# Nanobody mutations against a Penaeus PKNOX2-like protein

Target, putative homeobox protein PKNOX2-like from Penaeus: MNASLSASDSRRRTHQHPREAIEVLTAWLTEHRDHPYPDDDQKASLVRRTGLSTQQVGHWFTNARRRLLPKLRADLTKE

Starting nanobody, numbered sequentially along the chain: QVQLQESGGGLVMTGGSLRLSCAVSGRTSGIYSMAWFRQAPGKEREFVSGMILILETTYSADSVKDRFTISRDKTKNTVYLQMNSLKPEDTAVYYCAAARTFFRSRLKNPATINYWGQGTQVTVSS

This is the structural model for those sequences.
Amino acid sequence: MNASLSASDSRRRTHQHPREAIEVLTAWLTEHRDHPYPDDDQKASLVRRTGLSTQQVGHWFTNARRRLLPKLRADLTKE
Amino acid sequence: QVQLQESGGGLVMTGGSLRLSCAVSGRTSGIYSMAWFRQAPGKEREFVSGMILILETTYSADSVKDRFTISRDKTKNTVYLQMNSLKPEDTAVYYCAAARTFFRSRLKNPATINYWGQGTQVTVSS
């Protein structure tokens, strides 16, 4: 992940920003793995829940679809 | 469904080191996090260290964060707890735990754990 999304940086963006911003985004990616592209309303919700900027959320998904999604899909086929 | 088997516990002198292992088997789909907990006699089970598996991020309780390290060997389906600079207050039964959560705050809460191992005793003598 991009260094701009470090836990300490995301913690300081808003007074309500959760310490678990990356975990929120990862949970969303996992739930929506068949269509991993948040629409505007979904992105706005993620922005509110994480305290990250719209740009940071978008950038996270661009990287995560490339880096995490293949690993997630491989893990889900193991039973 | 998921079976967790701890090993590596034992008696160790203050200042010593020990590595615990947790062999993970069974149907692991939907398990997103792993953790170690410990329970000393007369005390509640408490969080020690945890990992969000796909992110490979780790978290430790403040009391152990400079001394204990959780790690994972994907090829062996095994999670480890490396315990260094051991103290008598680290004496406890250590439990491997698996959870369906991605959230470190929930992973720290034993009520959210989906699967527990049987535990392994660690005794640190002065």

Every structure and binding outcome here is a computational prediction, not a measurement.

## The CDR3 and CDR2 contacts

The first variant is F102R, in the binder's CDR3, where the phenylalanine lies against the target's helical T26, A27 and T30. In silico, affinity declines relative to the starting design, which remains the baseline. No reliable pose emerges. A long, charged side chain probably suits this small, uncharged patch poorly.

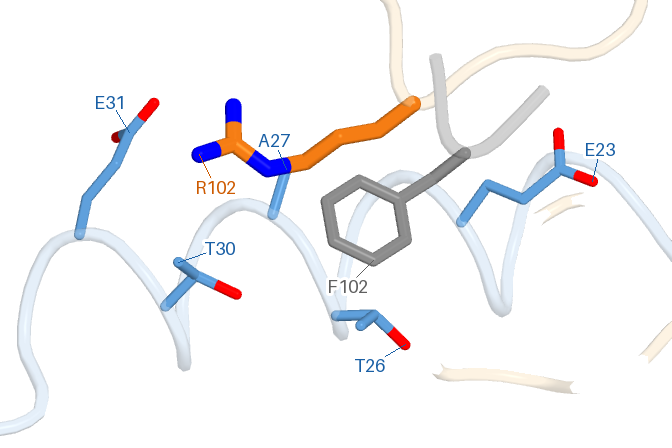
F102R near target E23, T26, A27, T30 and E31, with the old side chain gray, the new one orange and target residues blue. Dashes in these pictures mark polar contacts in a single prediction; the discussion ignores those that don't recur across predictions.

Next comes T57Y+F103L. In CDR2, T57 has no lasting target contact, while CDR3's F103 touches the target's E20, E23 and V24. The binder is predicted to bind better, and this variant becomes the baseline. Y57 reaches target R19, I22 and E23, L103 keeps E23, and the binder's T58 and Y59 pick up R19. The added tyrosine surface may help, but neither mutation is tested alone.

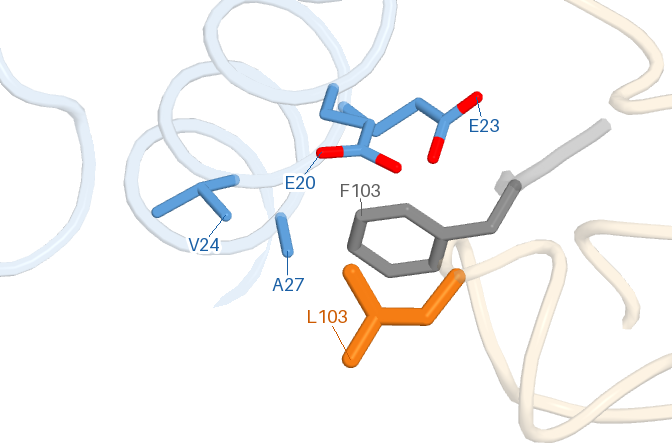
F103L beside target E20, E23, V24 and A27.

I54D+Y57G alters two CDR2 residues: I54, resting on the target's K71 and L72, and the newly added Y57. Predicted engagement fades sharply, so the baseline stands. The variant has no dependable pose. Placing a charge at a nonpolar contact and removing a ring could each be costly.

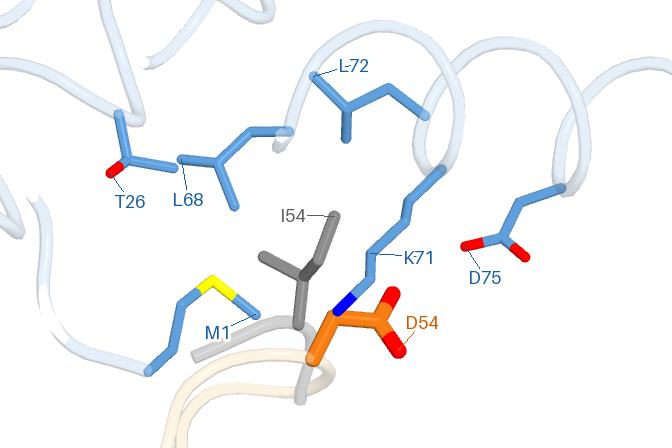
I54D, overlaid on the earlier design's pose, near target T26, L68, K71 and L72.

## The CDR1 edge

S29N replaces a serine that touches and hydrogen-bonds to the target's loop residue E79. Modelled engagement persists about unchanged, and the mutation is not kept. N29 still touches E79 without the hydrogen bond, suggesting that this bond matters little.

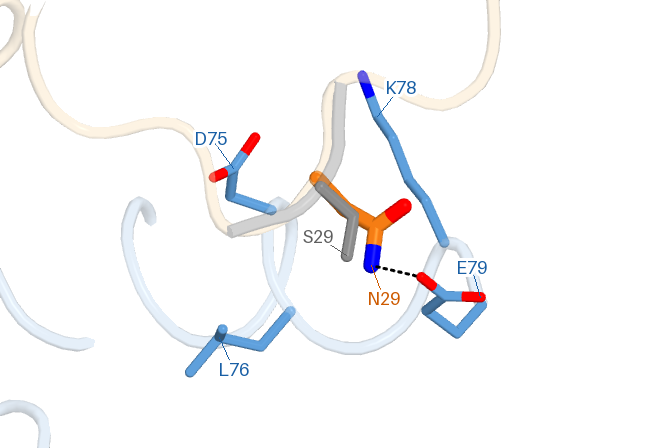
S29N near target D75, L76, K78 and E79, with the old binder overlaid on the new pose.

## Along the target's E20–T30 stretch

F102H changes the ring that covers the target's T26, A27 and T30. Computed affinity improves greatly, making this the baseline. H102 holds all three contacts and adds a hydrogen bond to T30. Binder residues 103–105 gain contacts with target E20, while 57–59 let go of R19. Histidine plausibly suits the threonines because it offers a polar partner while keeping the compact ring that arginine lacks.

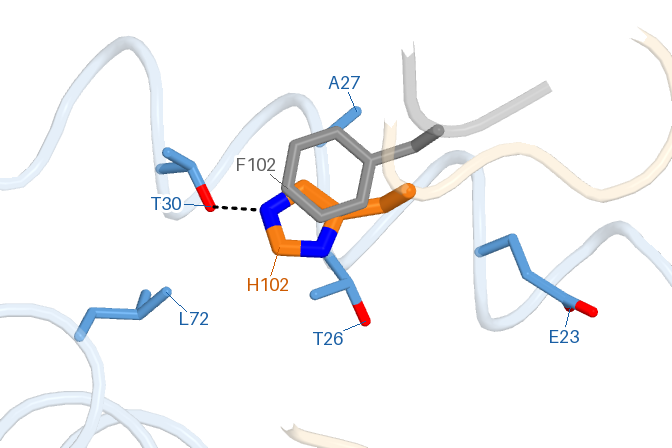
F102H among target E23, T26, A27, T30 and L72.

R104W removes a CDR3 arginine that forms a salt bridge with target E23, hydrogen-bonds to the backbone of R19, and meets E20 through packing and a backbone hydrogen bond. The binder ends up binding far worse in the prediction, and the baseline holds. W104 only leans against E23, and the binder's L103 and S105 lose E20. The bulky indole may fit poorly, offering little in return for the lost polar contacts.

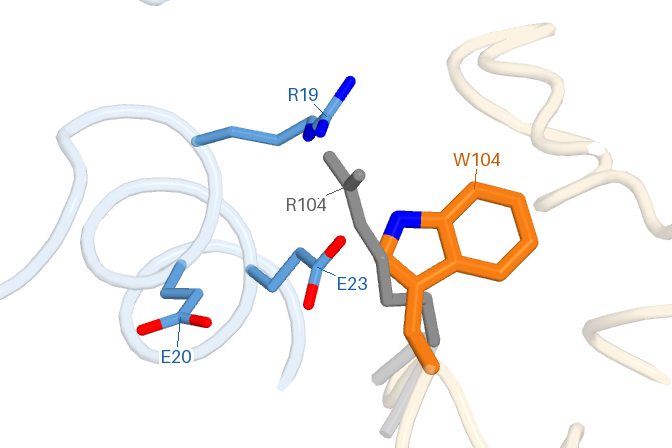
R104W beside target R19, E20 and E23.

L103G strips away a side chain that now contacts the target's E20, E23 and V24. Engagement likely falls steeply, and leucine stays. G103 only grazes E23, and the binder's R104 and S105 lose their hydrogen bonds to E20, although CDR2 regains target R19. Glycine presumably leaves the helix uncovered and loosens the loop.

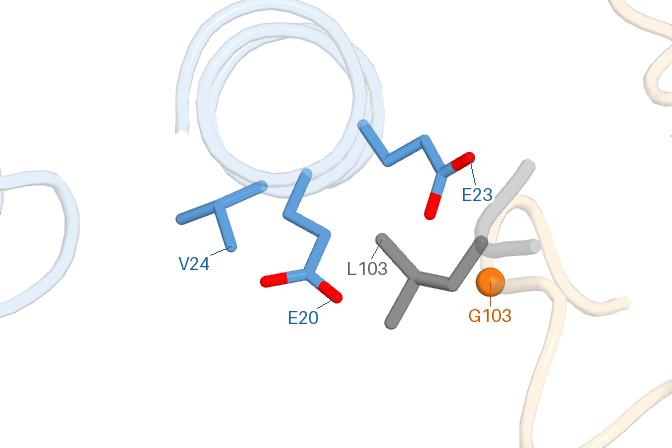
L103G beside target E20, E23 and V24.

Y59K+S105Y replaces two hydrogen-bonding residues: CDR2's Y59 bonds to target E23, and CDR3's S105 to E20. Predicted engagement wanes, leaving the baseline in place. Neither new residue holds a consistent contact, even though lysine could in principle pair with glutamate. The binder's L103 and R104 also lose contacts with E20. The missing hydrogen bonds may explain the decline, but the two mutations cannot be separated.

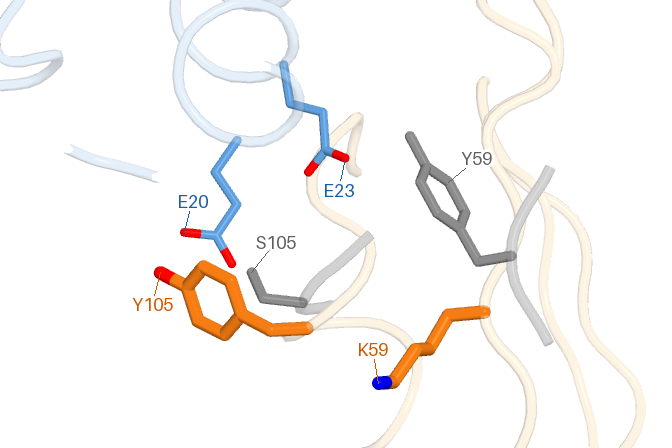
S105Y and Y59K with target E20 and E23.

## CDR2 between the target's helices

I54F enlarges an isoleucine that nestles against the target's L68, K71 and L72. In silico, affinity drops far below the baseline's, and the variant is set aside. No trustworthy pose is found. Both side chains are hydrophobic, so shape is the likelier problem: a broad ring may not fit where a branched chain does.

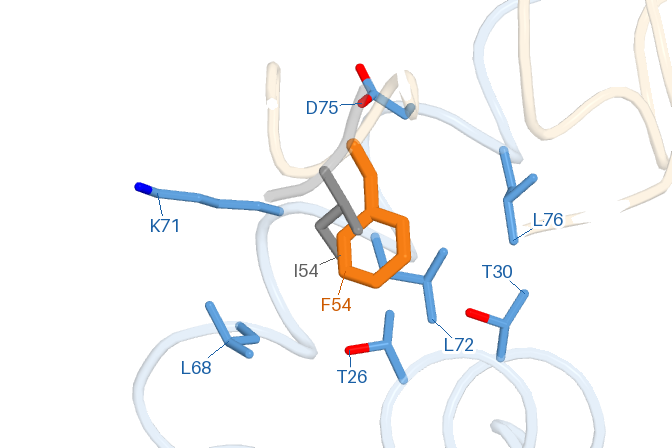
I54F near target L68, K71, L72, D75 and L76.

L53I+I54P changes the same isoleucine along with L53, which has no persistent target contact. The binder is expected to bind much worse, so neither mutation is carried forward. The pose is uncertain. Proline could distort the loop and shrink its contact with the target's leucines, though L53I may contribute.

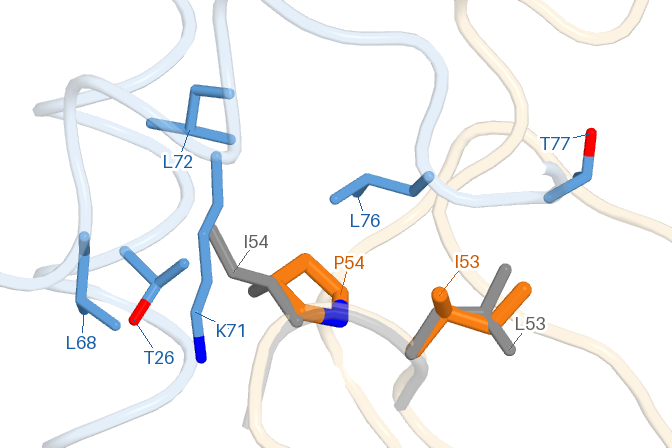
I54P and L53I, overlaid on the earlier design's pose, near target L68, K71, L72 and L76.

Y57D swaps out the ring that currently lies over the target's I22 and E23. Engagement likely weakens, and tyrosine is retained. D57 touches target R19 but brings its negative charge close to E23, and the binder's CDR3 loses contacts with E20. Repulsion and lost cover over I22 are plausible causes.

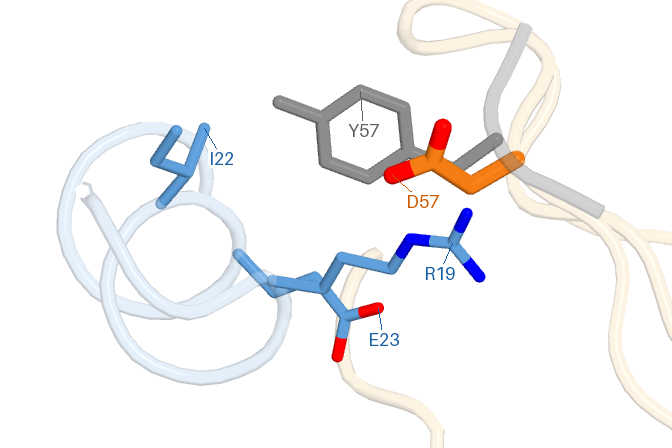
Y57D beside target R19, I22 and E23.

L53R+I54F again pairs the non-contacting position 53 with the isoleucine against target L68, K71 and L72. Modelled engagement declines, and the baseline is unchanged. The binder shifts: R53 forms salt bridges with target D75 and E79, and F54 moves onto L72, D75 and L76. The binder's L55 and Y57 lose target I22, and Y57 also loses E23. The decline is smaller than with I54F alone, so the arginine may partly compensate by anchoring another pose.

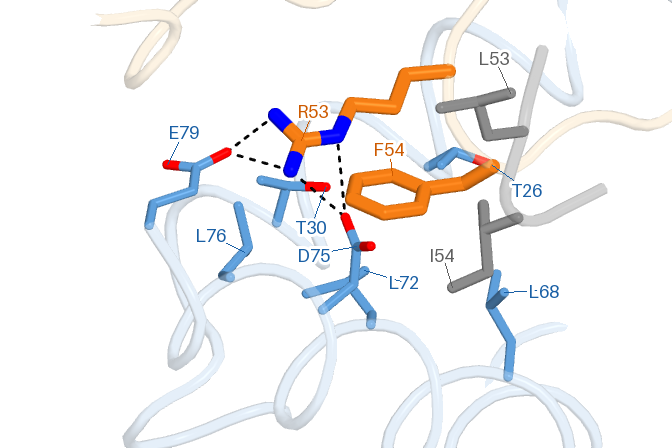
I54F and L53R near target L68, L72, D75, L76 and E79.

Y57D+L103V changes the tyrosine over target I22 and E23 and the leucine against E20, E23 and V24. Computed affinity falls far below the baseline's, and the pair is dropped. No pose can be assigned with confidence. Because Y57D alone costs less, valine seems to add damage, perhaps by being too short to cover the helix.

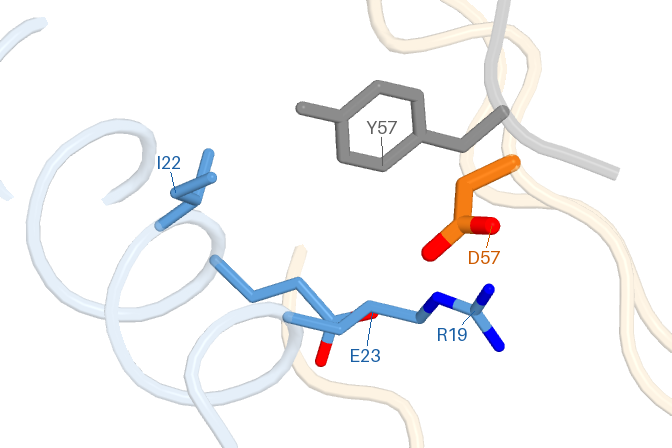
Y57D, from the double variant, with target R19, I22 and E23.

L55N puts an amide in place of a leucine that contacts the target's I22 and E23. The binder ends up with much weaker predicted binding, so L55 stays. The variant finds no convincing pose. Polar asparagine is probably a poor partner for the hydrophobic I22.

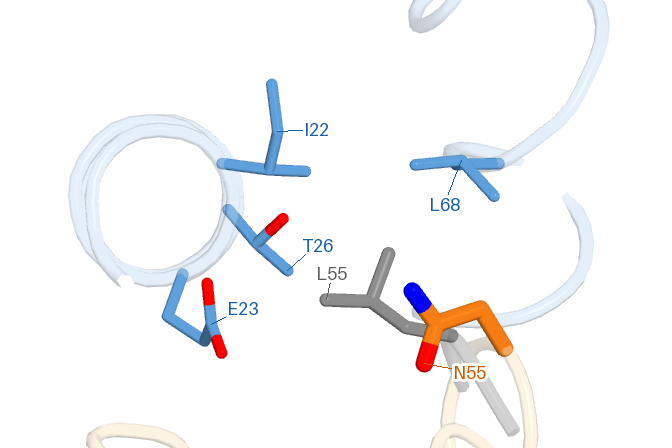
L55N, overlaid on the earlier design's pose, near target I22, E23, T26 and L68.

## The middle and end of CDR3

R104Y replaces the arginine that ties the binder to target R19, E20 and E23. Engagement likely intensifies, and this variant becomes the baseline. Y104 makes a backbone hydrogen bond to E23. The binder's Y57, T58 and Y59 regain R19, while L103 and S105 release E20. The salt bridge therefore appears dispensable. Tyrosine may fit where the larger tryptophan does not, but the contacts do not fully explain the gain, since L103G makes a similar trade of E20 for R19.

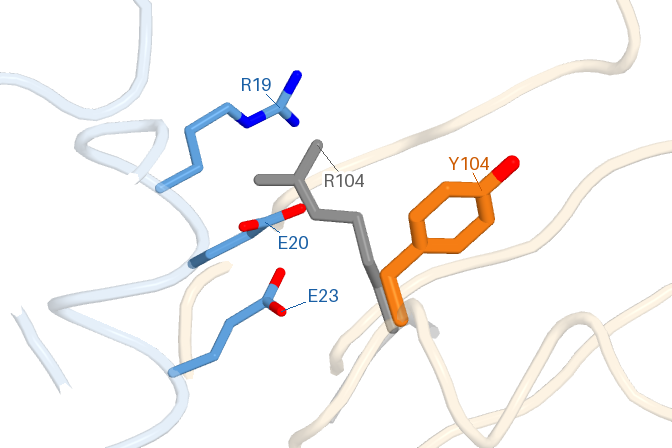
R104Y beside target R19, E20 and E23.

N114D changes a CDR3 residue with no regular target contact. Predicted engagement holds about level, and the mutation is not adopted. D114 also makes no steady contact, so its charge is probably too distant to matter.

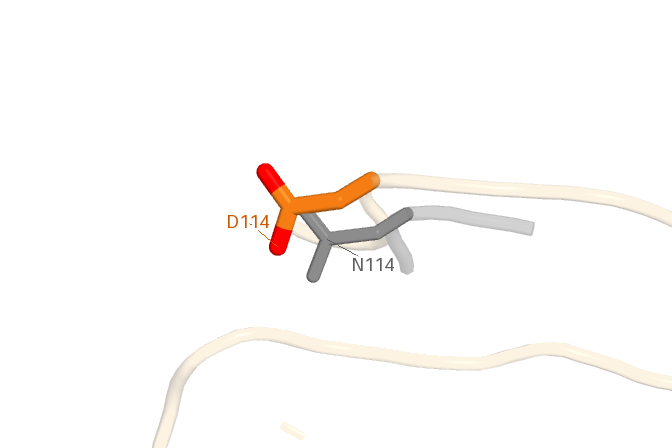
N114D, with no target residue close enough to be drawn.

## What this target wants

The best design is T57Y+F102H+F103L+R104Y. It has a confidently modelled interface and is predicted to bind far better than the start.

Final sequence: QVQLQESGGGLVMTGGSLRLSCAVSGRTSGIYSMAWFRQAPGKEREFVSGMILILEYTYSADSVKDRFTISRDKTKNTVYLQMNSLKPEDTAVYYCAAARTHLYSRLKNPATINYWGQGTQVTVSS

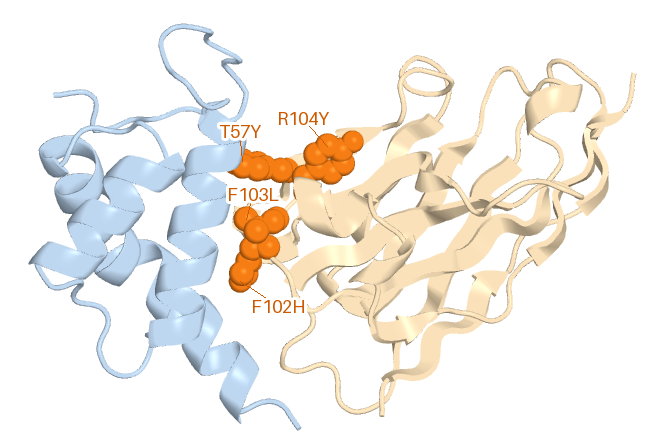
The final complex, with the target pale blue, the binder pale orange and side chains that differ from the start as orange spheres.

The predictions favor a binder that covers the target's helix from R19 to T30 while also holding L68, K71 and L72. In CDR2, they favor branched hydrophobic side chains: I54 against that second patch and L55 against target I22. The binder's Y57 spans target R19, I22 and E23, supported by hydrogen bonds from the T58 backbone to R19 and from Y59 to E23.

In CDR3, they favor a small polar ring, H102, over target T26, A27 and T30, with a hydrogen bond to T30. Leucine at 103 covers E23 and V24, and tyrosine is the preferred residue among those tried at 104. CDR1 adds Y32 against target T30 and an R27 salt bridge to E79, though neither is tested by mutation. Positions 29 and 114 tolerate the modest changes tried.

The predictions disfavor arginine at 102, shorter side chains at 103, tryptophan at 104, phenylalanine at 54, asparagine at 55 and a negative charge at 57. Variants with aspartate or proline at 54 also fare poorly, though each carries a second mutation. Overall, close-fitting side chains appear to count for more here than additional salt bridges.